# Substitutions in a minibinder against depactin

Target, depactin from Asterias amurensis: PQSGTALDENVKEEIRAFKMDQSKVKVPWMLLEIVQNDDRIDVVKVTKKAGPSDNLETLREELKQREVVYFVLDYEPSEEKRAKHNIPKGKTYPLTCFWSMETANIKLKMKYSSTVGTLKSATSTLKTYLEAHDFDDLSEEAIGDKIKNF

Starting binder, 72 residues: SDAEDEAADQELLRFAYDLRDQAVAKGATPDNPSDRHFFYYFRETLREVARSRENRRHRRHGKHGGKALPLR

Predicted starting complex, target first:
């Protein structure tokens, strides 16, 4: 659903840039969090962008540190998955995820779950949305099951 | 303390109902699949508060801590 939480003013452009292959630096993932802006309004904001040395493993390390977070990921299937599904090398599948540990604080779960509509609207061009509670939910099998035409 | 715990429960309920009211005002319903996770957590929150309050009542009235019933 949607709550009173808004989008930070930069999020739409940051998602657009993430989707486009034309950026100067390919960014494999970004984290988004609900934070309070200068006007004391809760907003969804990109709080971290992957750098040149980042990959899926460094994303997993970031997720271990957070009870809840949203992220976008430009998912690149492994060689095994590409062969199985006849996927060209270099093909990626951008996706949006709501990460929520089972043990997460209930106020955070409510706040983030109530804001998913705003997140999905901002990330609708990425096509795939999933929710994950542990790394089994982020296995290649689990991700593949969510991707249309995979 | 019990008073501090009750104040925390009241604050949690205010937070939960404020979010529920905001979501409902924008058309969220428990029957909509895209809203189900929020309403699940909302209901879980109400249950947690109810349990917390019941436990405090039982401790204060001795129901768990000191009452021995004659047994058959």
């Amino acid at each position: 659903p949607q709550s009173g939480t808004a989008l930070d003013e930069n999020v739409k452009e940051e998602i657009r840039a993430f989707k486009m292959d034309q950026s100067k630096v390919k960014v494999p993932w970004m984290l988004l969090e609900i934070v309070q802006n200068d006007d004391r309004i809760d907003v969804v904001k990109v709080t971290k962008k992957a750098g040149p040395s980042d990959n899926l493993e460094t994303l997993r390390e970031e997720l271990k540190q957070r009870e809840v977070v949203y992220f976008v990921l430009d998912y690149e299937p492994s060689e095994e998955k590409r062969a199985k599904h006849n996927i060209p090398k270099g093909k990626t599948y951008p996706l949006t995820c709501f990460w929520s540990m089972e043990t997460a604080n209930i106020k955070l779960k409510m706040k983030y779950s109530s804001t998913v509509g705003t997140l999905k609207s901002a990330t609708s061009t990425l096509k795939t949305y999933l929710e994950a509670h542990d790394f089994d939910d982020l296995s290649e099998e689990a991700i593949g099951d969510k991707i249309k035409n995979f | 303390s019990d008073a501090e715990d009750e104040a925390a429960d009241q604050e949690l309920l205010r937070f939960a109902y404020d979010l529920r009211d905001q979501a409902v005002a924008k058309g969220a319903t428990p029957d909509n699949p895209s809203d189900r996770h929020f309403f699940y957590y909302f209901r879980e929150t109400l249950r947690e508060v109810a349990r917390s309050r019941e436990n405090r009542r039982h401790r204060r009235h001795g129901k768990h801590g000191g009452k021995a019933l004659p047994l058959r």

The site centres on a helical stretch of depactin, where hydrophobic Ile106 and Met110 lie among Lys107, Lys109, Lys111, Ser113 and Ser114. Two binder helices cover it and also reach the target's N-terminus and its strand residue Glu131.

All structures and binding outcomes here are computed, and none is measured. Each candidate makes substitutions in the reference, the best binder so far, beginning with the starting sequence.

## Isoleucine in place of Asp35, asparagine in place of Phe38

In the binder's second helix, both original residues touch target Pro1, and Phe38 also covers Met110, Ser113 and Ser114. The candidate is far less likely to bind, by the model. No reliable pose emerges. Losing the aromatic ring is a plausible cause, though the substitutions are not separated.

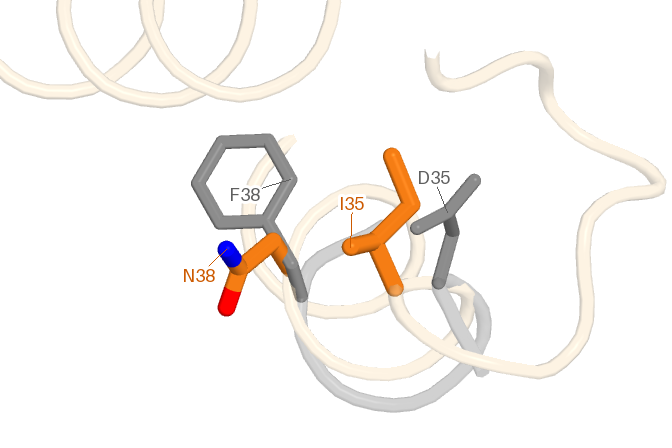
Asparagine in place of Phe38 and isoleucine in place of Asp35, with the old binder overlaid on the new pose, old side chains gray, new ones orange, and no target residue (otherwise blue) near enough to draw. These views use one predicted model apiece and draw its polar contacts as dashes; the description keeps to bonds found in a majority of the models.

## Tryptophan in place of Tyr41, valine in place of Thr45

Further along that helix, Tyr41 rests against target Ile106, Lys109 and Ser113, and Thr45 against Met110. Predicted binding is far weaker. The model cannot place the binder with confidence, perhaps because the larger ring crowds the target helix.

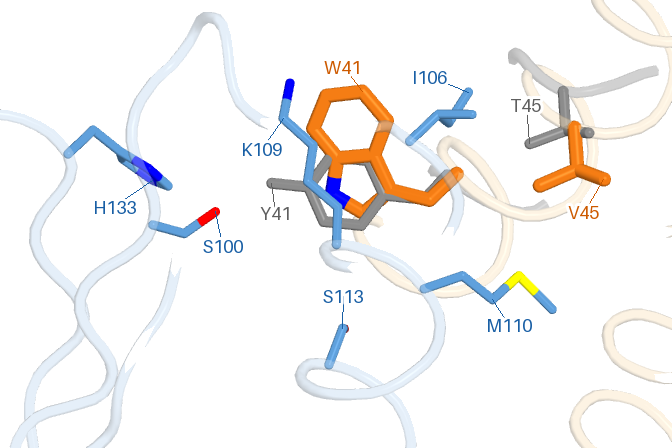
Tryptophan in place of Tyr41 and valine in place of Thr45, near target Ile106, Lys109, Met110 and Ser113.

## Alanine in place of Thr45

This substitution trims the branched, polar side chain facing target Met110 to a methyl group. The candidate is predicted to bind more tightly and becomes the reference. Ala45 still touches Met110, although binder Ala23, Lys26 and Asp35 lose contacts with the target's N-terminus. A small nonpolar group probably fits the methionine better.

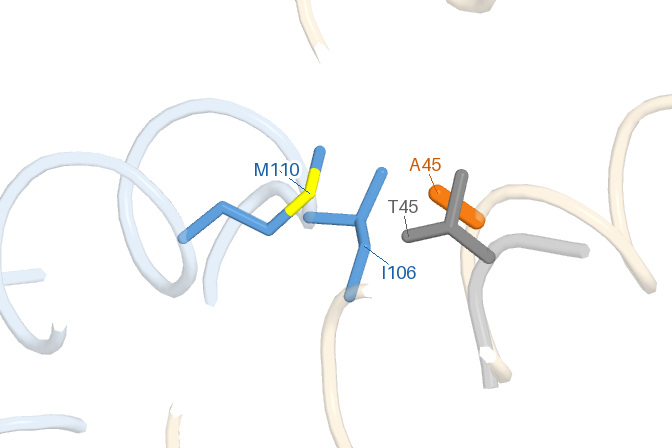
Alanine in place of Thr45, beside target Ile106 and Met110.

## Asparagine in place of Gln22, glutamine in place of Phe38

Gln22, in the first helix, touches target Ser3, while Phe38 lies over Met110, Ser113 and Ser114. By the model, binding becomes far less likely. The pose is uncertain, and a polar amide may again be a poor substitute for the ring.

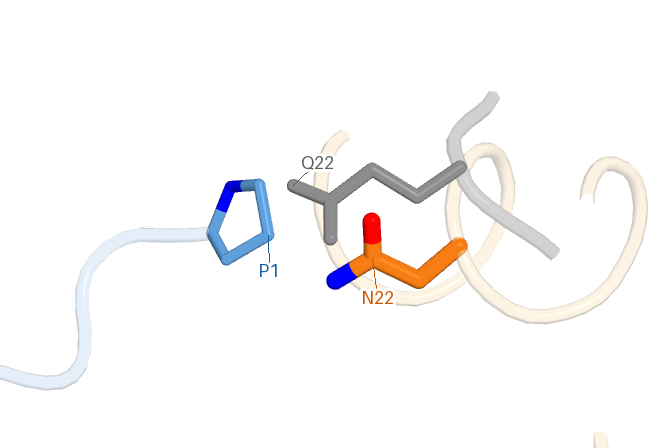
Asparagine in place of Gln22 near target Pro1, with the old binder overlaid on the new pose.

## Aspartate in place of Phe15, asparagine in place of Ala45

First-helix Phe15 meets target Lys107, Met110 and Lys111, and Ala45 also touches Met110. This pair is predicted to bind far more weakly. The binder sits differently, with Asn45 hydrogen-bonded to the backbone of target Ser114 and Asp15 near the like-charged Glu131. Polar groups probably disrupt the hydrophobic enclosure of Met110.

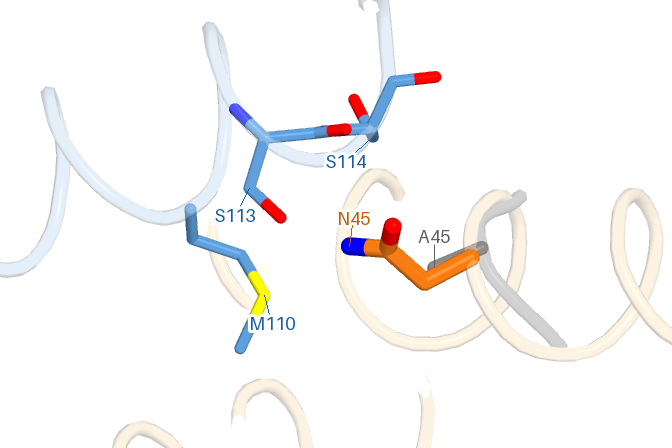
Asparagine in place of Ala45 near target Met110, Ser113 and Ser114, with the old binder overlaid on the new pose.

## Tyrosine in place of Asp18, asparagine in place of His37

First-helix Asp18 has no lasting target contact, while second-helix His37 touches and hydrogen-bonds to target Glu131. Predicted binding is about unchanged, so the reference stays. Asn37 keeps the hydrogen bond, which may be why, and Tyr18 finds no steady partner. Contacts grow at the target's N-terminus and lapse at Lys111.

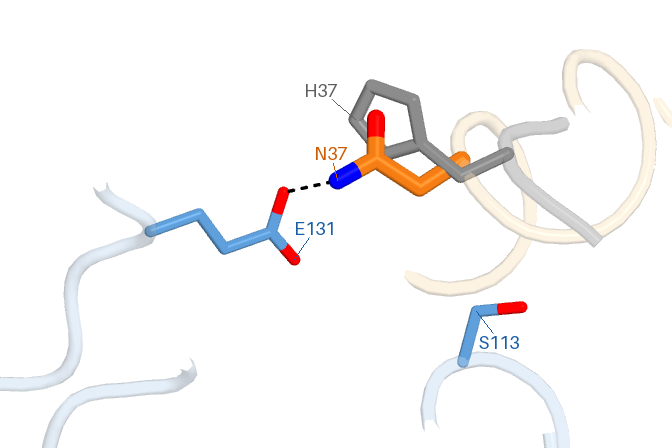
Asparagine in place of His37, beside target Ser113 and Glu131.

## Glutamate in place of Asp5, arginine in place of His37

Both side chains lengthen: binder Asp5, in the first helix, has no steady partner, and His37 engages target Glu131. The model makes this candidate more likely to bind, and both substitutions carry forward. Arg37 forms a salt bridge with Glu131 and touches Ser113, while binder Tyr41 gains a hydrogen bond to target Ser100. Glu5 stays unengaged, so arginine is the likelier contributor, though it is not tested alone.

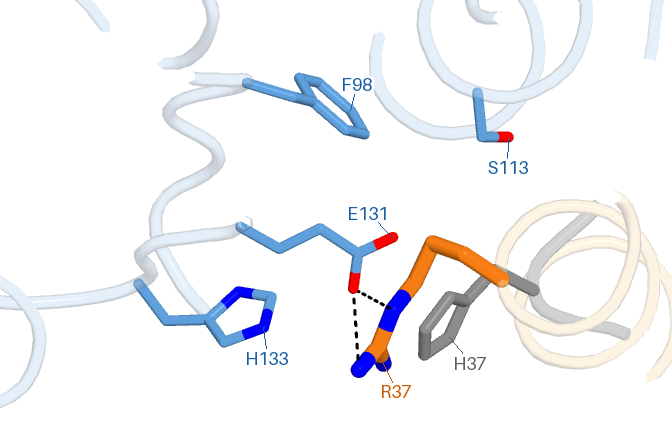
Arginine in place of His37, among target Phe98, Ser113, Glu131 and His133.

## Leucine in place of Ala23, tyrosine in place of Arg37

First-helix Ala23 touches target Pro1, and Arg37 pairs with Glu131. Modelled binding holds about level, and the reference is kept. Leu23 reaches target Ser114, while Tyr37 lies against Glu131 and hydrogen-bonds to His133. These contacts may offset the loss of the salt bridge and of Tyr41's bond to target Ser100.

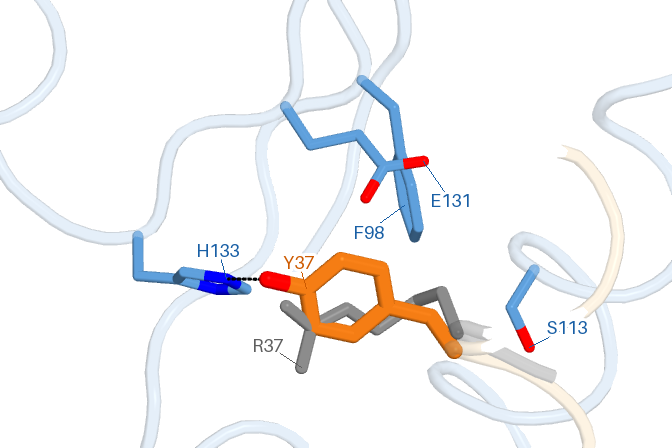
Tyrosine in place of Arg37, among target Phe98, Ser113, Glu131 and His133.

## Serine in place of Tyr41, methionine in place of Ala45

Tyr41 now spans target Phe98, Ile106, Lys109, Met110 and Ser113 and bonds to Ser100, while Ala45 adjoins Met110. Far weaker binding is predicted. Ser41 retains only Met110, and Met45 touches Ile106 and Met110. Binder Glu11 also loses its salt bridge to target Lys107. Added bulk at 45 apparently cannot replace the ring's broad coverage.

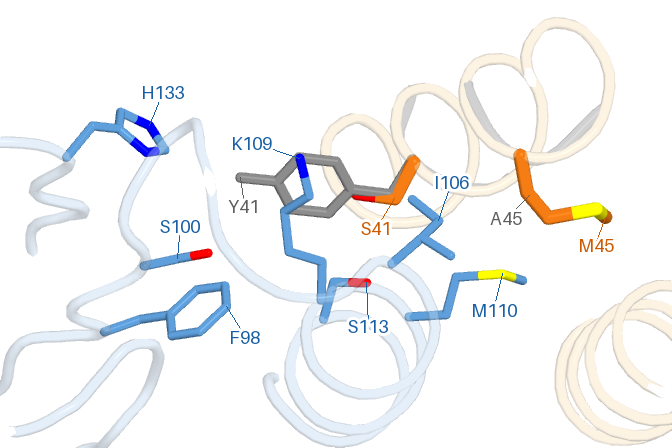
Serine in place of Tyr41 and methionine in place of Ala45, near target Phe98, Ser100, Ile106 and Met110.

## Aspartate in place of Glu11, methionine in place of Glu48

First-helix Glu11 pairs with target Lys107, and second-helix Glu48 only grazes Ile106. Predicted to bind slightly more tightly, this candidate becomes the reference. Asp11 preserves the salt bridge, and Met48 settles against Ile106. That hydrophobic pairing could explain the small gain, although neither substitution is isolated.

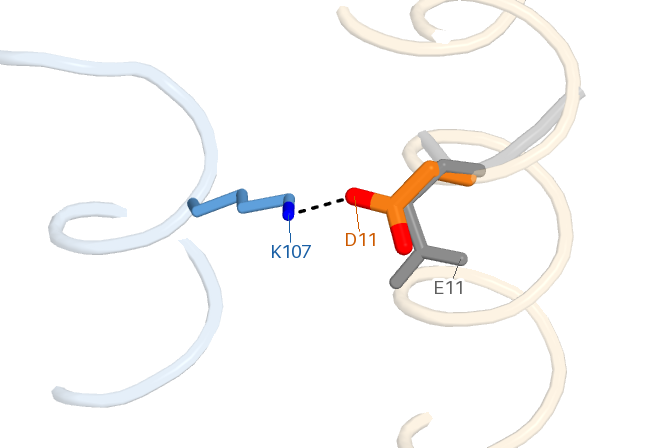
Aspartate in place of Glu11, beside target Lys107.

## Asparagine in place of Asp35, serine in place of Phe38

In this reference both residues touch target Pro1, with Phe38 also covering Met110, Ser113 and Ser114. The candidate is less likely to bind, by the model. Asn35 has no steady contact, and Ser38 keeps only the two serines. Uncovering Met110 probably outweighs a new hydrogen bond from binder Ser34 to target Lys120.

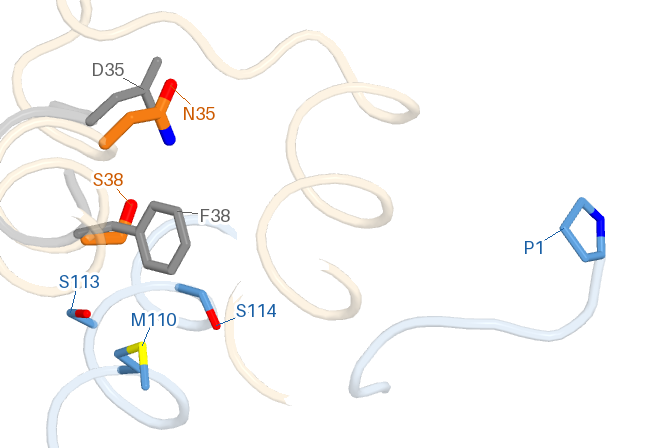
Serine in place of Phe38 and asparagine in place of Asp35, near target Pro1, Met110, Ser113 and Ser114.

## Lysine in place of Ala23, glutamine in place of Lys26

From the first helix, Ala23 touches target Pro1, while Lys26 meets Gln2 and bonds to the Ser3 backbone. Predicted affinity hardly moves, leaving the reference in place. Gln26 disengages, but Lys23 hydrogen-bonds to the backbone of target Ser114. Contacts at this edge seem interchangeable.

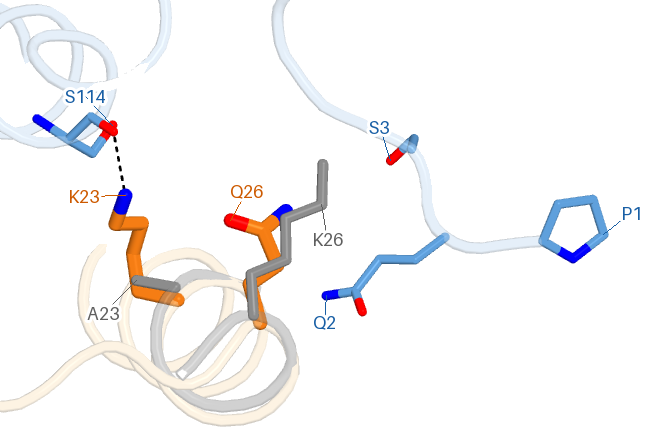
Lysine in place of Ala23 and glutamine in place of Lys26, near target Pro1, Gln2, Ser3 and Ser114.

## Aspartate in place of Asn32, serine in place of Arg37

Asn32, in a binder loop, makes no consistent contact, whereas Arg37 engages target Ser113, Glu131 and Hiss133's side of the site, hydrogen-bonding to that histidine. The prediction is weaker binding. Asp32 remains unengaged and Ser37 merely brushes Ser113, suggesting that serine is too short to reach Glu131.

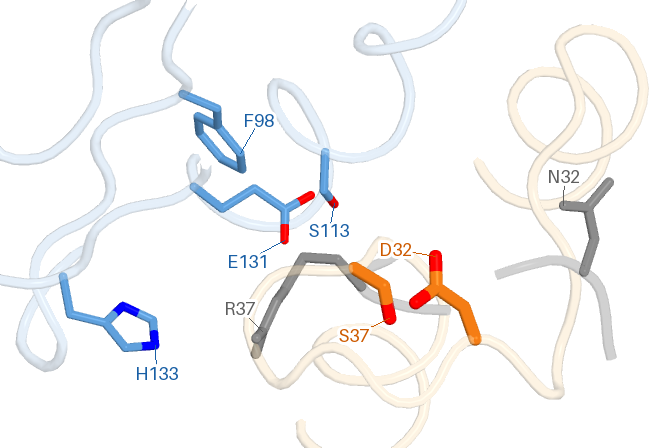
Serine in place of Arg37 and aspartate in place of Asn32, with target Phe98, Ser113, Glu131 and His133.

## Isoleucine in place of Tyr41, tryptophan in place of Glu44

Tyr41 bonds to target Ser100 and covers Lys109, Met110 and Ser113. One turn along, Glu44 touches target Ile106 and forms a salt bridge with Lys109. Binding is far less likely, by the model. With no dependable pose, contacts cannot show which substitution is responsible.

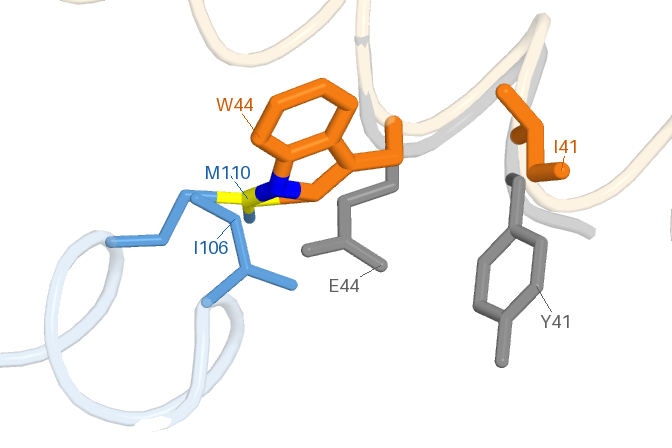
Isoleucine in place of Tyr41 and tryptophan in place of Glu44 near target Ile106 and Met110, with the old binder overlaid on the new pose.

## The final binder and what depactin favors

The best design carries Glu5, Asp11, Arg37, Ala45 and Met48. It has a confidently modelled interface and is predicted to bind far more tightly than the starting binder.

Final sequence: SDAEEEAADQDLLRFAYDLRDQAVAKGATPDNPSDRRFFYYFREALRMVARSRENRRHRRHGKHGGKALPLR

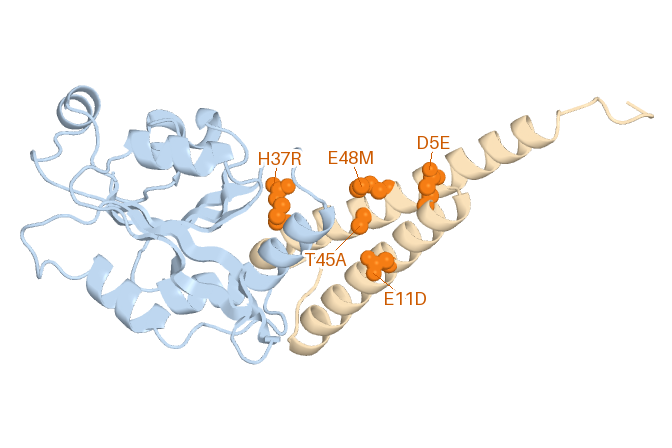
The final complex, with depactin pale blue, the binder pale orange and side chains that differ from the start as orange spheres.

The predictions favor nonpolar cover for target Ile106 and Met110, supplied by binder Leu12, Phe15, Ala16, Leu19, Phe38 and Tyr41, with a small alanine at 45 and perhaps methionine at 48. Around this core, the favored design has acids at 11 and 44 facing target Lys107 and Lys109, and a long hydrogen-bonding side chain at 37, such as arginine, reaching target Glu131 and His133.

Binder positions 18, 23 and 26 appear tolerant. The predictions argue against shortening 37 to serine or replacing Phe15, Phe38 or Tyr41: every candidate that does so fares worse, although each also carries a second substitution.